The target is the KANL3/Tex30 alpha/beta hydrolase-like domain-containing protein from bacteria.

Target sequence: MTSQAQAASPFPGVRGLVFLGFPLHPAGRPSDERGKHLFEVKIPMLFLQGTRDDLANQQLLKALCERIGGCAALKLFQDADHSFHVPARTGRKDAEVRVELLDALADWIHVAISGNRVQTG

Starting nanobody binder, numbered sequentially rather than by an antibody scheme: QVQLQESGGGLVQAGGSLRLSCAASGSDLSLSIMGWYRQAPGKEREFVAGINSDGNTDYADSVKGRFTISRDNAKNTVYLQMNSLKPEDTAVYYCAVSPYYLGPGGSLLGFKGDYWGQGTQVTVSS

Predicted complex (target, then binder):
Amino acid sequence: MTSQAQAASPFPGVRGLVFLGFPLHPAGRPSDERGKHLFEVKIPMLFLQGTRDDLANQQLLKALCERIGGCAALKLFQDADHSFHVPARTGRKDAEVRVELLDALADWIHVAISGNRVQTG
Amino acid sequence: QVQLQESGGGLVQAGGSLRLSCAASGSDLSLSIMGWYRQAPGKEREFVAGINSDGNTDYADSVKGRFTISRDNAKNTVYLQMNSLKPEDTAVYYCAVSPYYLGPGGSLLGFKGDYWGQGTQVTVSS
Repeated sequence: MTSQAQAASPFPGVRGLVFLGFPLHPAGRPSDERGKHLFEVKIPMLFLQGTRDDLANQQLLKALCERIGGCAALKLFQDADHSFHVPARTGRKDAEVRVELLDALADWIHVAISGNRVQTG
Repeated sequence: QVQLQESGGGLVQAGGSLRLSCAASGSDLSLSIMGWYRQAPGKEREFVAGINSDGNTDYADSVKGRFTISRDNAKNTVYLQMNSLKPEDTAVYYCAVSPYYLGPGGSLLGFKGDYWGQGTQVTVSS
């Protein structure tokens, strides 16, 4: 919902969009139709996506980001589902994934949103 | 998780060439940025070159025209061909990978590795 509003009429002062598990399609029915409105978005976008997310086929999401261009970035979180839970058998905890999400967001803000304030030439 | 194994470093005379390789394993890296950093004694680690999964590249200004990065996605391996080497290129070279895809036109100069190799020494003698 928020992404459609941004594509049609970006809100003033919004410097970027972050999607925590973009719901590209229903489970079991891969499609890129829900992502098409993002082609009109001109501000930086970050997709934070689990590799077990049933609502976004990875190759379709990559193709979407490829078509959007240099303002789209996609970071993958191994074994995480749509809610960023990981199976216990991985030895990894959900809290660790949440730290990784926050670190990825912070790094992206620094580079994509704030990085051009410090120009070296 | 992800393991990186670098090879190809060594001692070479100025004007010579070396080719570094870095094989990555342990995860699906088909949507990754792979790249190289280096660290000379007493200096901070610096970006050298990066390549995304589509083959788009960026280079530090100090190596443009002399170094070429490439990757083999089927082997999850990134290469750095280093030509016209100078004593100033002497450093430990580190392979870095992030499961991060940036669309065409995006700069890889801000690339920040999530996974790092152990490094390989490159020494260029005069």

All structures and binding effects here are computed, not measured.

## Candidate 1

Does S27T with D114W improve binding to the target?

Prediction: No, it makes binding far worse.

Originally, binder S27 in CDR1 grazes target Q78, and binder D114 in CDR3 forms a salt bridge with target K75. Tryptophan cannot supply that charge, which may matter, but the variant has no reliable placement to inspect. The starting design remains the running best.

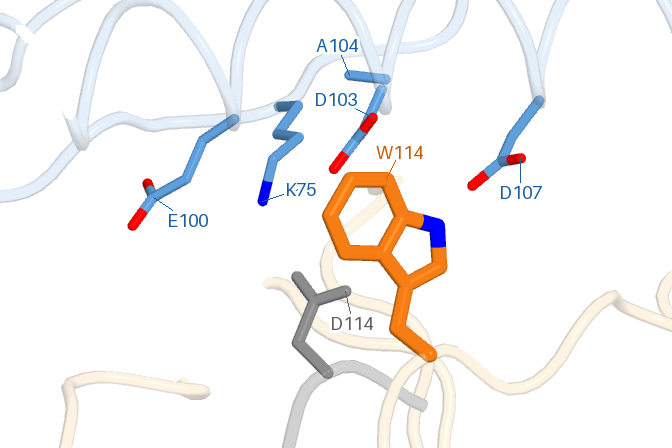
D114W near target K75, D103 and D107, with the old side chain gray, the new one orange and target residues blue. These views use one predicted model apiece and draw its polar contacts as dashes; the text follows the consensus of the predictions, so the two can differ.

## Candidate 2

What verdict would you give P99L with Y100W?

Prediction: Favourable; binding goes up.

In CDR3, binder L99 keeps proline's backbone hydrogen bond to target L76 and shifts its side-chain contact from K75 to L76. Binder W100 retains target A73 and K75, leaves L74 and reaches L46 and A104. Larger nonpolar side chains plausibly cover this patch better, although binder K112 loses its salt bridge to target D107. Both mutations are carried forward.

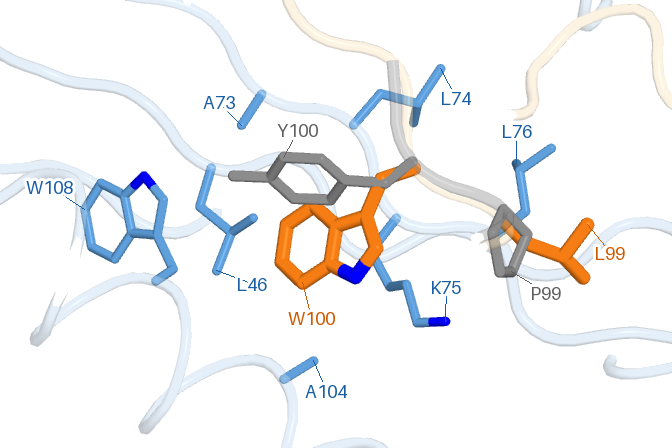
P99L and Y100W with target L46, A73, K75, L76 and A104.

## Candidate 3

Does L31I with Y101L compromise binding relative to the running best?

Prediction: No, it's an improvement.

In CDR1, binder I31 keeps target Q58, K62 and L76 but releases L74. Binder L101 gives up tyrosine's contacts with target C65 and E66, retains K62 and L74, and adds L76. The binder shifts, and its L102 takes over C65 and E66 while gaining a backbone hydrogen bond to target L74. The smaller leucine may let CDR3 settle more snugly, though neither mutation is tested alone. Both join the running best.

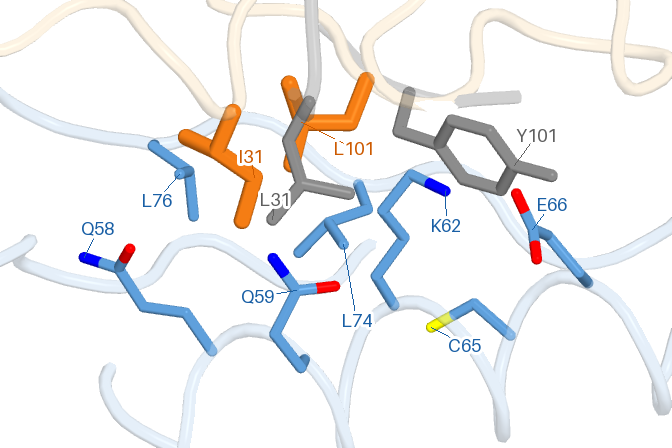
L31I and Y101L with target Q58, K62, E66, L74 and L76.

## Candidate 4

Were the binder to carry D54N and S98L, how would it fare against the running best?

Prediction: Likely far worse.

Binder D54 in CDR2 pairs with target K62 while lying near the like-charged E66, so asparagine removes both an attraction and a repulsion. Binder S98 has no lasting target contact. The model cannot place this variant with confidence, leaving the cause open, and both mutations are dropped.

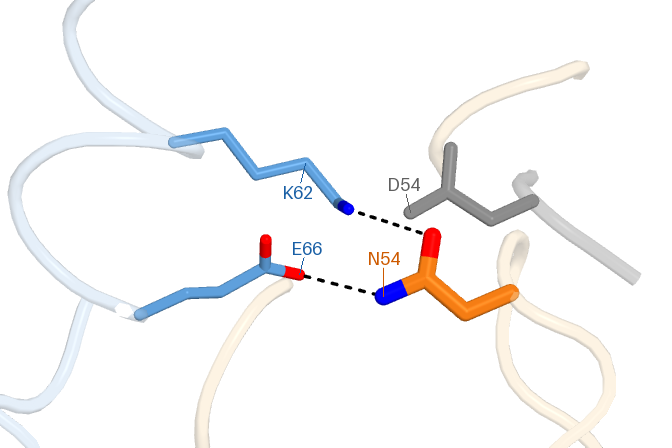
D54N beside target K62 and E66.

## Candidate 5

Would one anticipate the K112R, G113A variant to bind less well than the running best?

Prediction: Yes, much weaker binding is anticipated.

In the running best, binder K112 in CDR3 again forms a salt bridge with target D107, and arginine preserves it. Binder position 113 makes no consistent contact either way, but binder F111 loses target V111. These small changes hardly explain the drop; replacing a flexible glycine might strain the loop. Neither mutation stays.

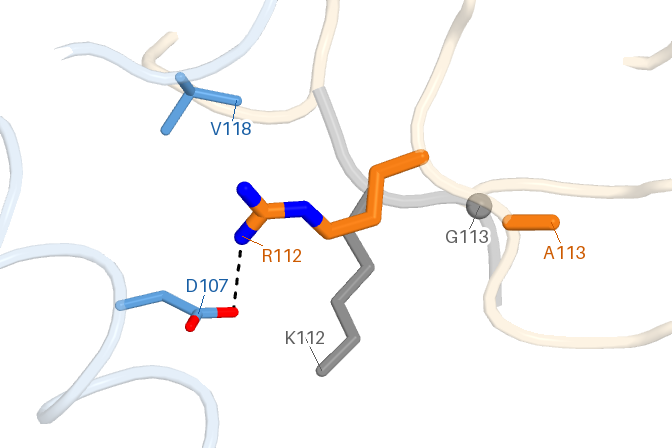
K112R and G113A with target D107 and V118.

## Candidate 6

Does W100Y with L102F improve binding?

Prediction: No, binding becomes far worse.

Binder W100 rests against target L46, K75 and A104, and binder L102 against target C65, E66 and A73. Tyrosine may cover less of the first patch and phenylalanine may crowd the second, but no dependable complex emerges to confirm either idea. The running best stands.

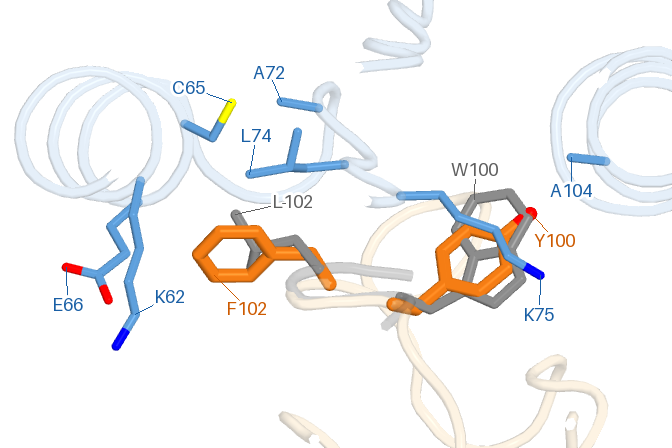
W100Y and L102F with target C65, E66, K75 and A104.

## Candidate 7

What verdict would you give S98L with K112R?

Prediction: Strongly unfavourable; binding falls steeply.

The binder adopts a different pose, in which its R112 lacks the salt bridge that lysine makes with target D107. Binder position 98 still has no regular partner. Since candidate 4 also carries S98L, leucine here may disturb the base of CDR3, though it is never isolated. Both mutations are discarded.

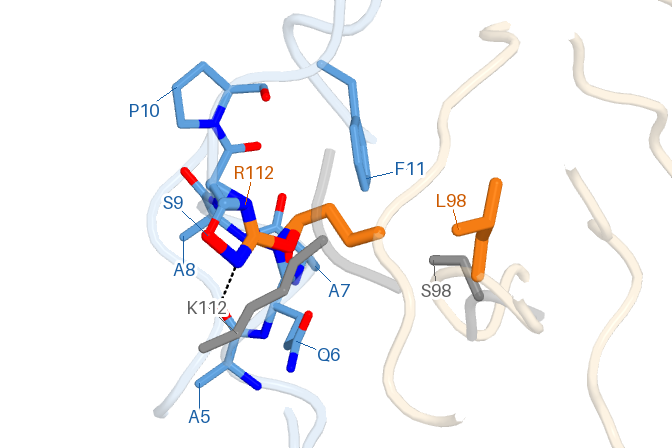
S98L and K112R near target residues A5 to F11, with the old binder laid onto the new pose.

## Candidate 8

Does S53D with D54Y compromise binding relative to the running best?

Prediction: Yes, it compromises it.

The negative charge moves one place along CDR2. Binder D53 takes over the salt bridge to target K62, which serine only brushes, but also inherits the unfavourable neighbour E66. Binder Y54 leans on E66 and hydrogen-bonds to it. Meanwhile, binder S27 loses a hydrogen bond to target Q78 and binder I31 loses target L76, perhaps outweighing the gain. The pair is not kept.

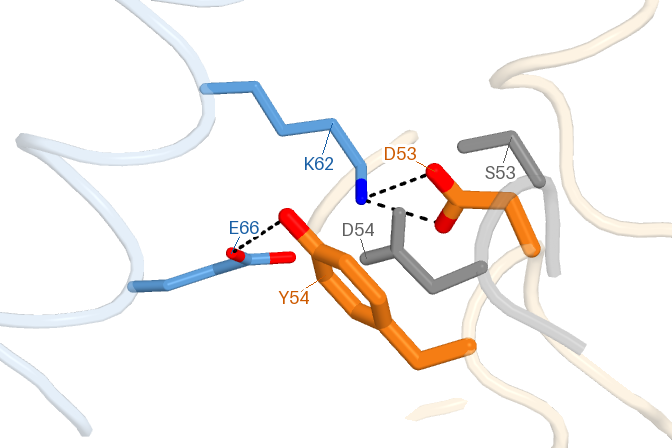
S53D and D54Y beside target K62 and E66.

## Candidate 9

With D54N and L109R, how would the binder fare against the running best?

Prediction: Likely worse.

Binder N54 forfeits the salt bridge to target K62 and only skims E66. Binder S53 gains a hydrogen bond to K62, possibly a poor substitute for a charge pair. Binder position 109 in CDR3 has no stable contact before or after, yet nearby F111 loses target V111, so either mutation could be responsible. The running best is unchanged.

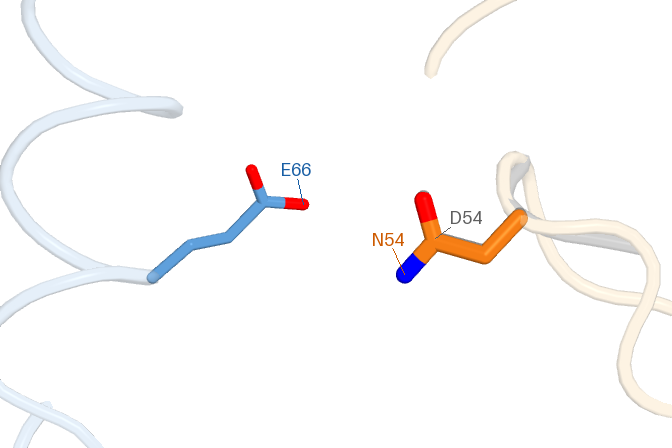
D54N near target E66, with the old binder laid onto the new pose.

## Candidate 10

Would one anticipate weaker binding from L109R with K112R?

Prediction: Yes, weaker binding is anticipated.

Binder R112 maintains the salt bridge to target D107, and binder R109 finds no partner. Binder L102 gains target L74, but binder I31 and F111 lose target L76 and V111, respectively. Preserving a charge pair seems insufficient when nonpolar contacts slip elsewhere. Neither arginine is retained.

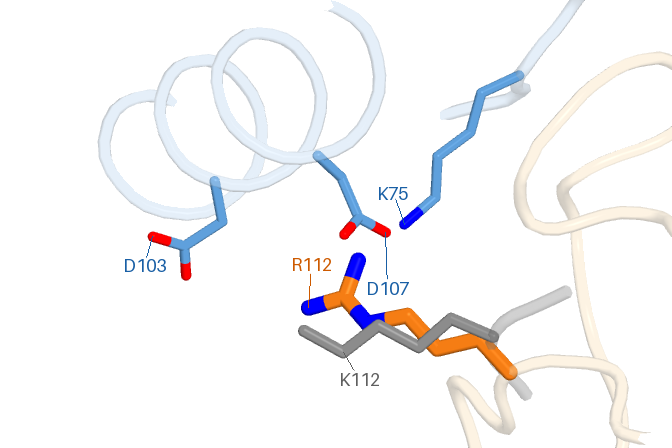
K112R with target K75, D103 and D107.

## Candidate 11

Does L102N with D114L improve binding?

Prediction: No, it makes binding much worse.

Polar asparagine replaces the binder leucine lying against target C65, E66 and A73, while the new leucine cannot reproduce binder D114's salt bridge to target K75. Either mismatch could hurt, but the modelled placement is too uncertain to show new contacts. Both mutations are left behind.

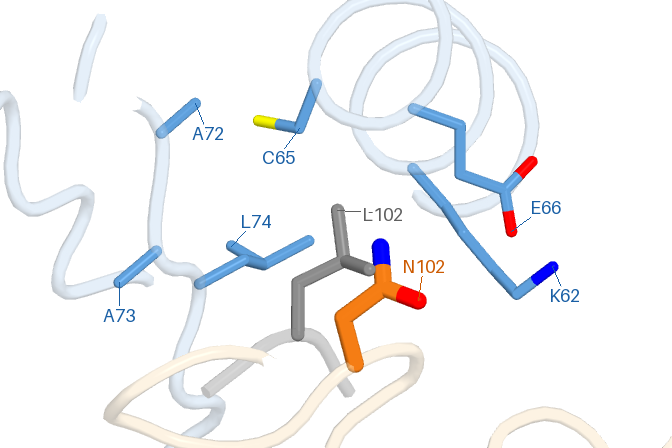
L102N with target C65, E66, A73 and L74, the variant laid onto the earlier design's pose.

## Candidate 12

What verdict would you give L99P with W100Y?

Prediction: Very unfavourable; binding drops sharply.

These mutations undo candidate 2, and the binder shifts. Its P99 only grazes target K75, while its Y100 takes over the backbone hydrogen bond to target L76 and touches L76 and Q78 instead of tryptophan's L46, K75 and A104. Binder L101 and L102 also lose contacts. This suggests that binder L99 and W100 together keep the loop aligned, and both remain.

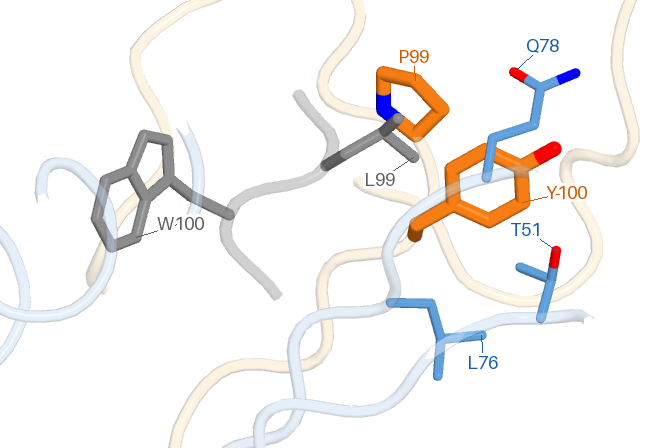
L99P and W100Y with target T51, L76 and Q78, the old binder laid onto the new pose.

## Candidate 13

Does S53Y with L101V compromise binding relative to the running best?

Prediction: Yes, severely.

Binder S53 sits at the edge of target K62, where tyrosine might be too bulky. Binder L101 spans target K62, L74 and L76, which the shorter valine might not reach. Without a trustworthy complex, both explanations are tentative. Neither mutation is adopted.

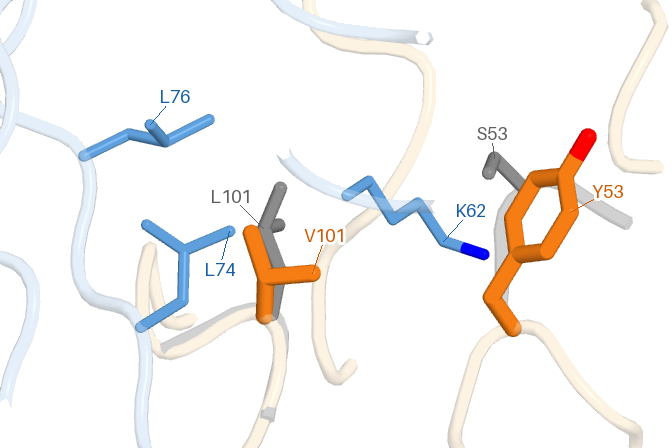
S53Y and L101V with target K62, L74 and L76.

## Candidate 14

Were the binder to carry L99F and L102M, how would it fare?

Prediction: Likely worse than the running best.

Binder F99 keeps target L76 and adds Q78, while binder M102 matches leucine's contacts with target C65, E66 and A73. Both backbone hydrogen bonds survive, although binder F111 loses target V111. The contacts offer no clear explanation, and the two leucines stay.

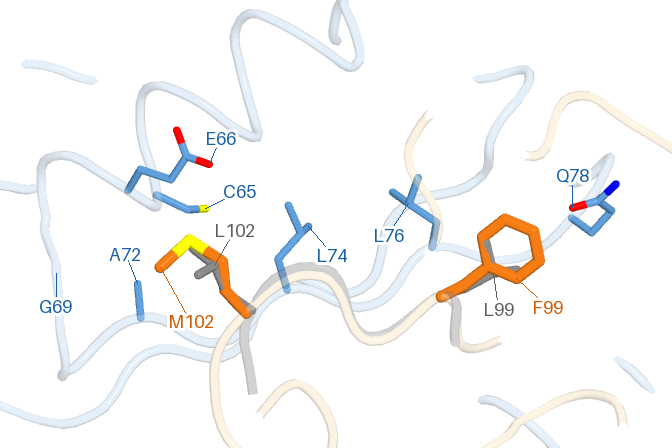
L99F and L102M with target C65, E66, L74, L76 and Q78.

## Candidate 15

Would one anticipate the S27D, L101E variant to bind less well than the running best?

Prediction: Yes, far weaker binding is anticipated.

Binder S27 hydrogen-bonds to target Q78, and binder L101 nestles against target K62, L74 and L76. Glutamate could in principle pair with K62, but burying its charge beside two leucines is probably costly. No convincing placement emerges to separate the mutations' effects, and both are dropped.

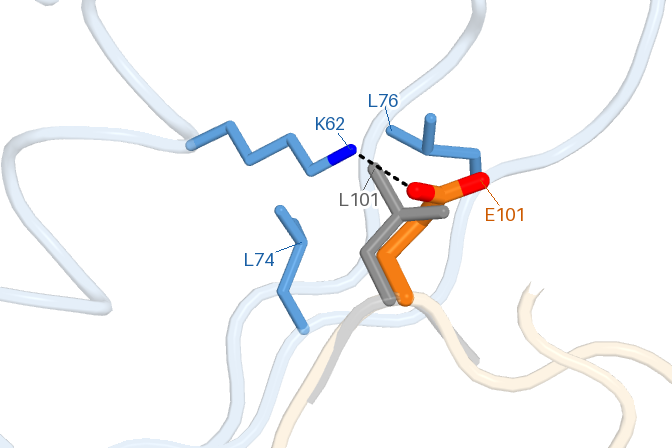
L101E with target K62, L74 and L76.

## What this target wants

The overall best is candidate 3, carrying L31I, P99L, Y100W and Y101L. It has a confidently modelled interface and is predicted to bind far better than the starting design.

Final sequence: QVQLQESGGGLVQAGGSLRLSCAASGSDLSISIMGWYRQAPGKEREFVAGINSDGNTDYADSVKGRFTISRDNAKNTVYLQMNSLKPEDTAVYYCAVSLWLLGPGGSLLGFKGDYWGQGTQVTVSS

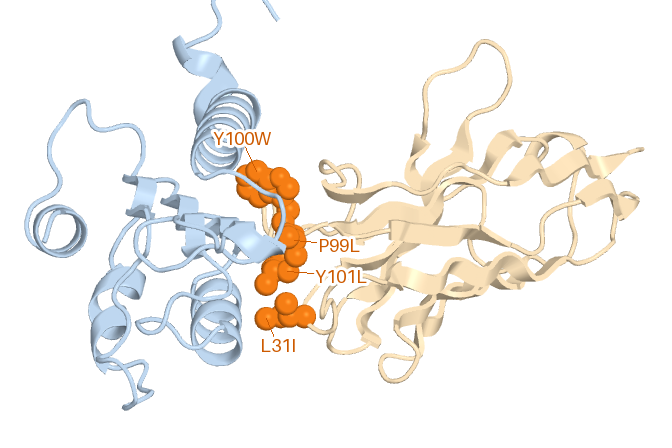
The final complex, with the target pale blue, the binder pale orange and side chains differing from the start as orange spheres.

The predictions favor a nonpolar CDR3 stretch secured by backbone hydrogen bonds to target L74 and L76. That means leucines at binder positions 99, 101 and 102, with a large tryptophan at 100 reaching target L46 and A104. Binder I31 adds nonpolar contact with target L76, while binder P104 and F111 cover target V111.

Around this core, the predictions favor keeping three charge pairs, binder D54, K112 and D114 with target K62, D107 and K75, respectively, along with binder S27's hydrogen bond to target Q78. They discourage removing those charges, putting polar side chains at binder positions 101 or 102, and assuming that similar side chains or noncontacting positions are safe to swap. Because every candidate changes two residues, these preferences are firmer for pairs than for single mutations.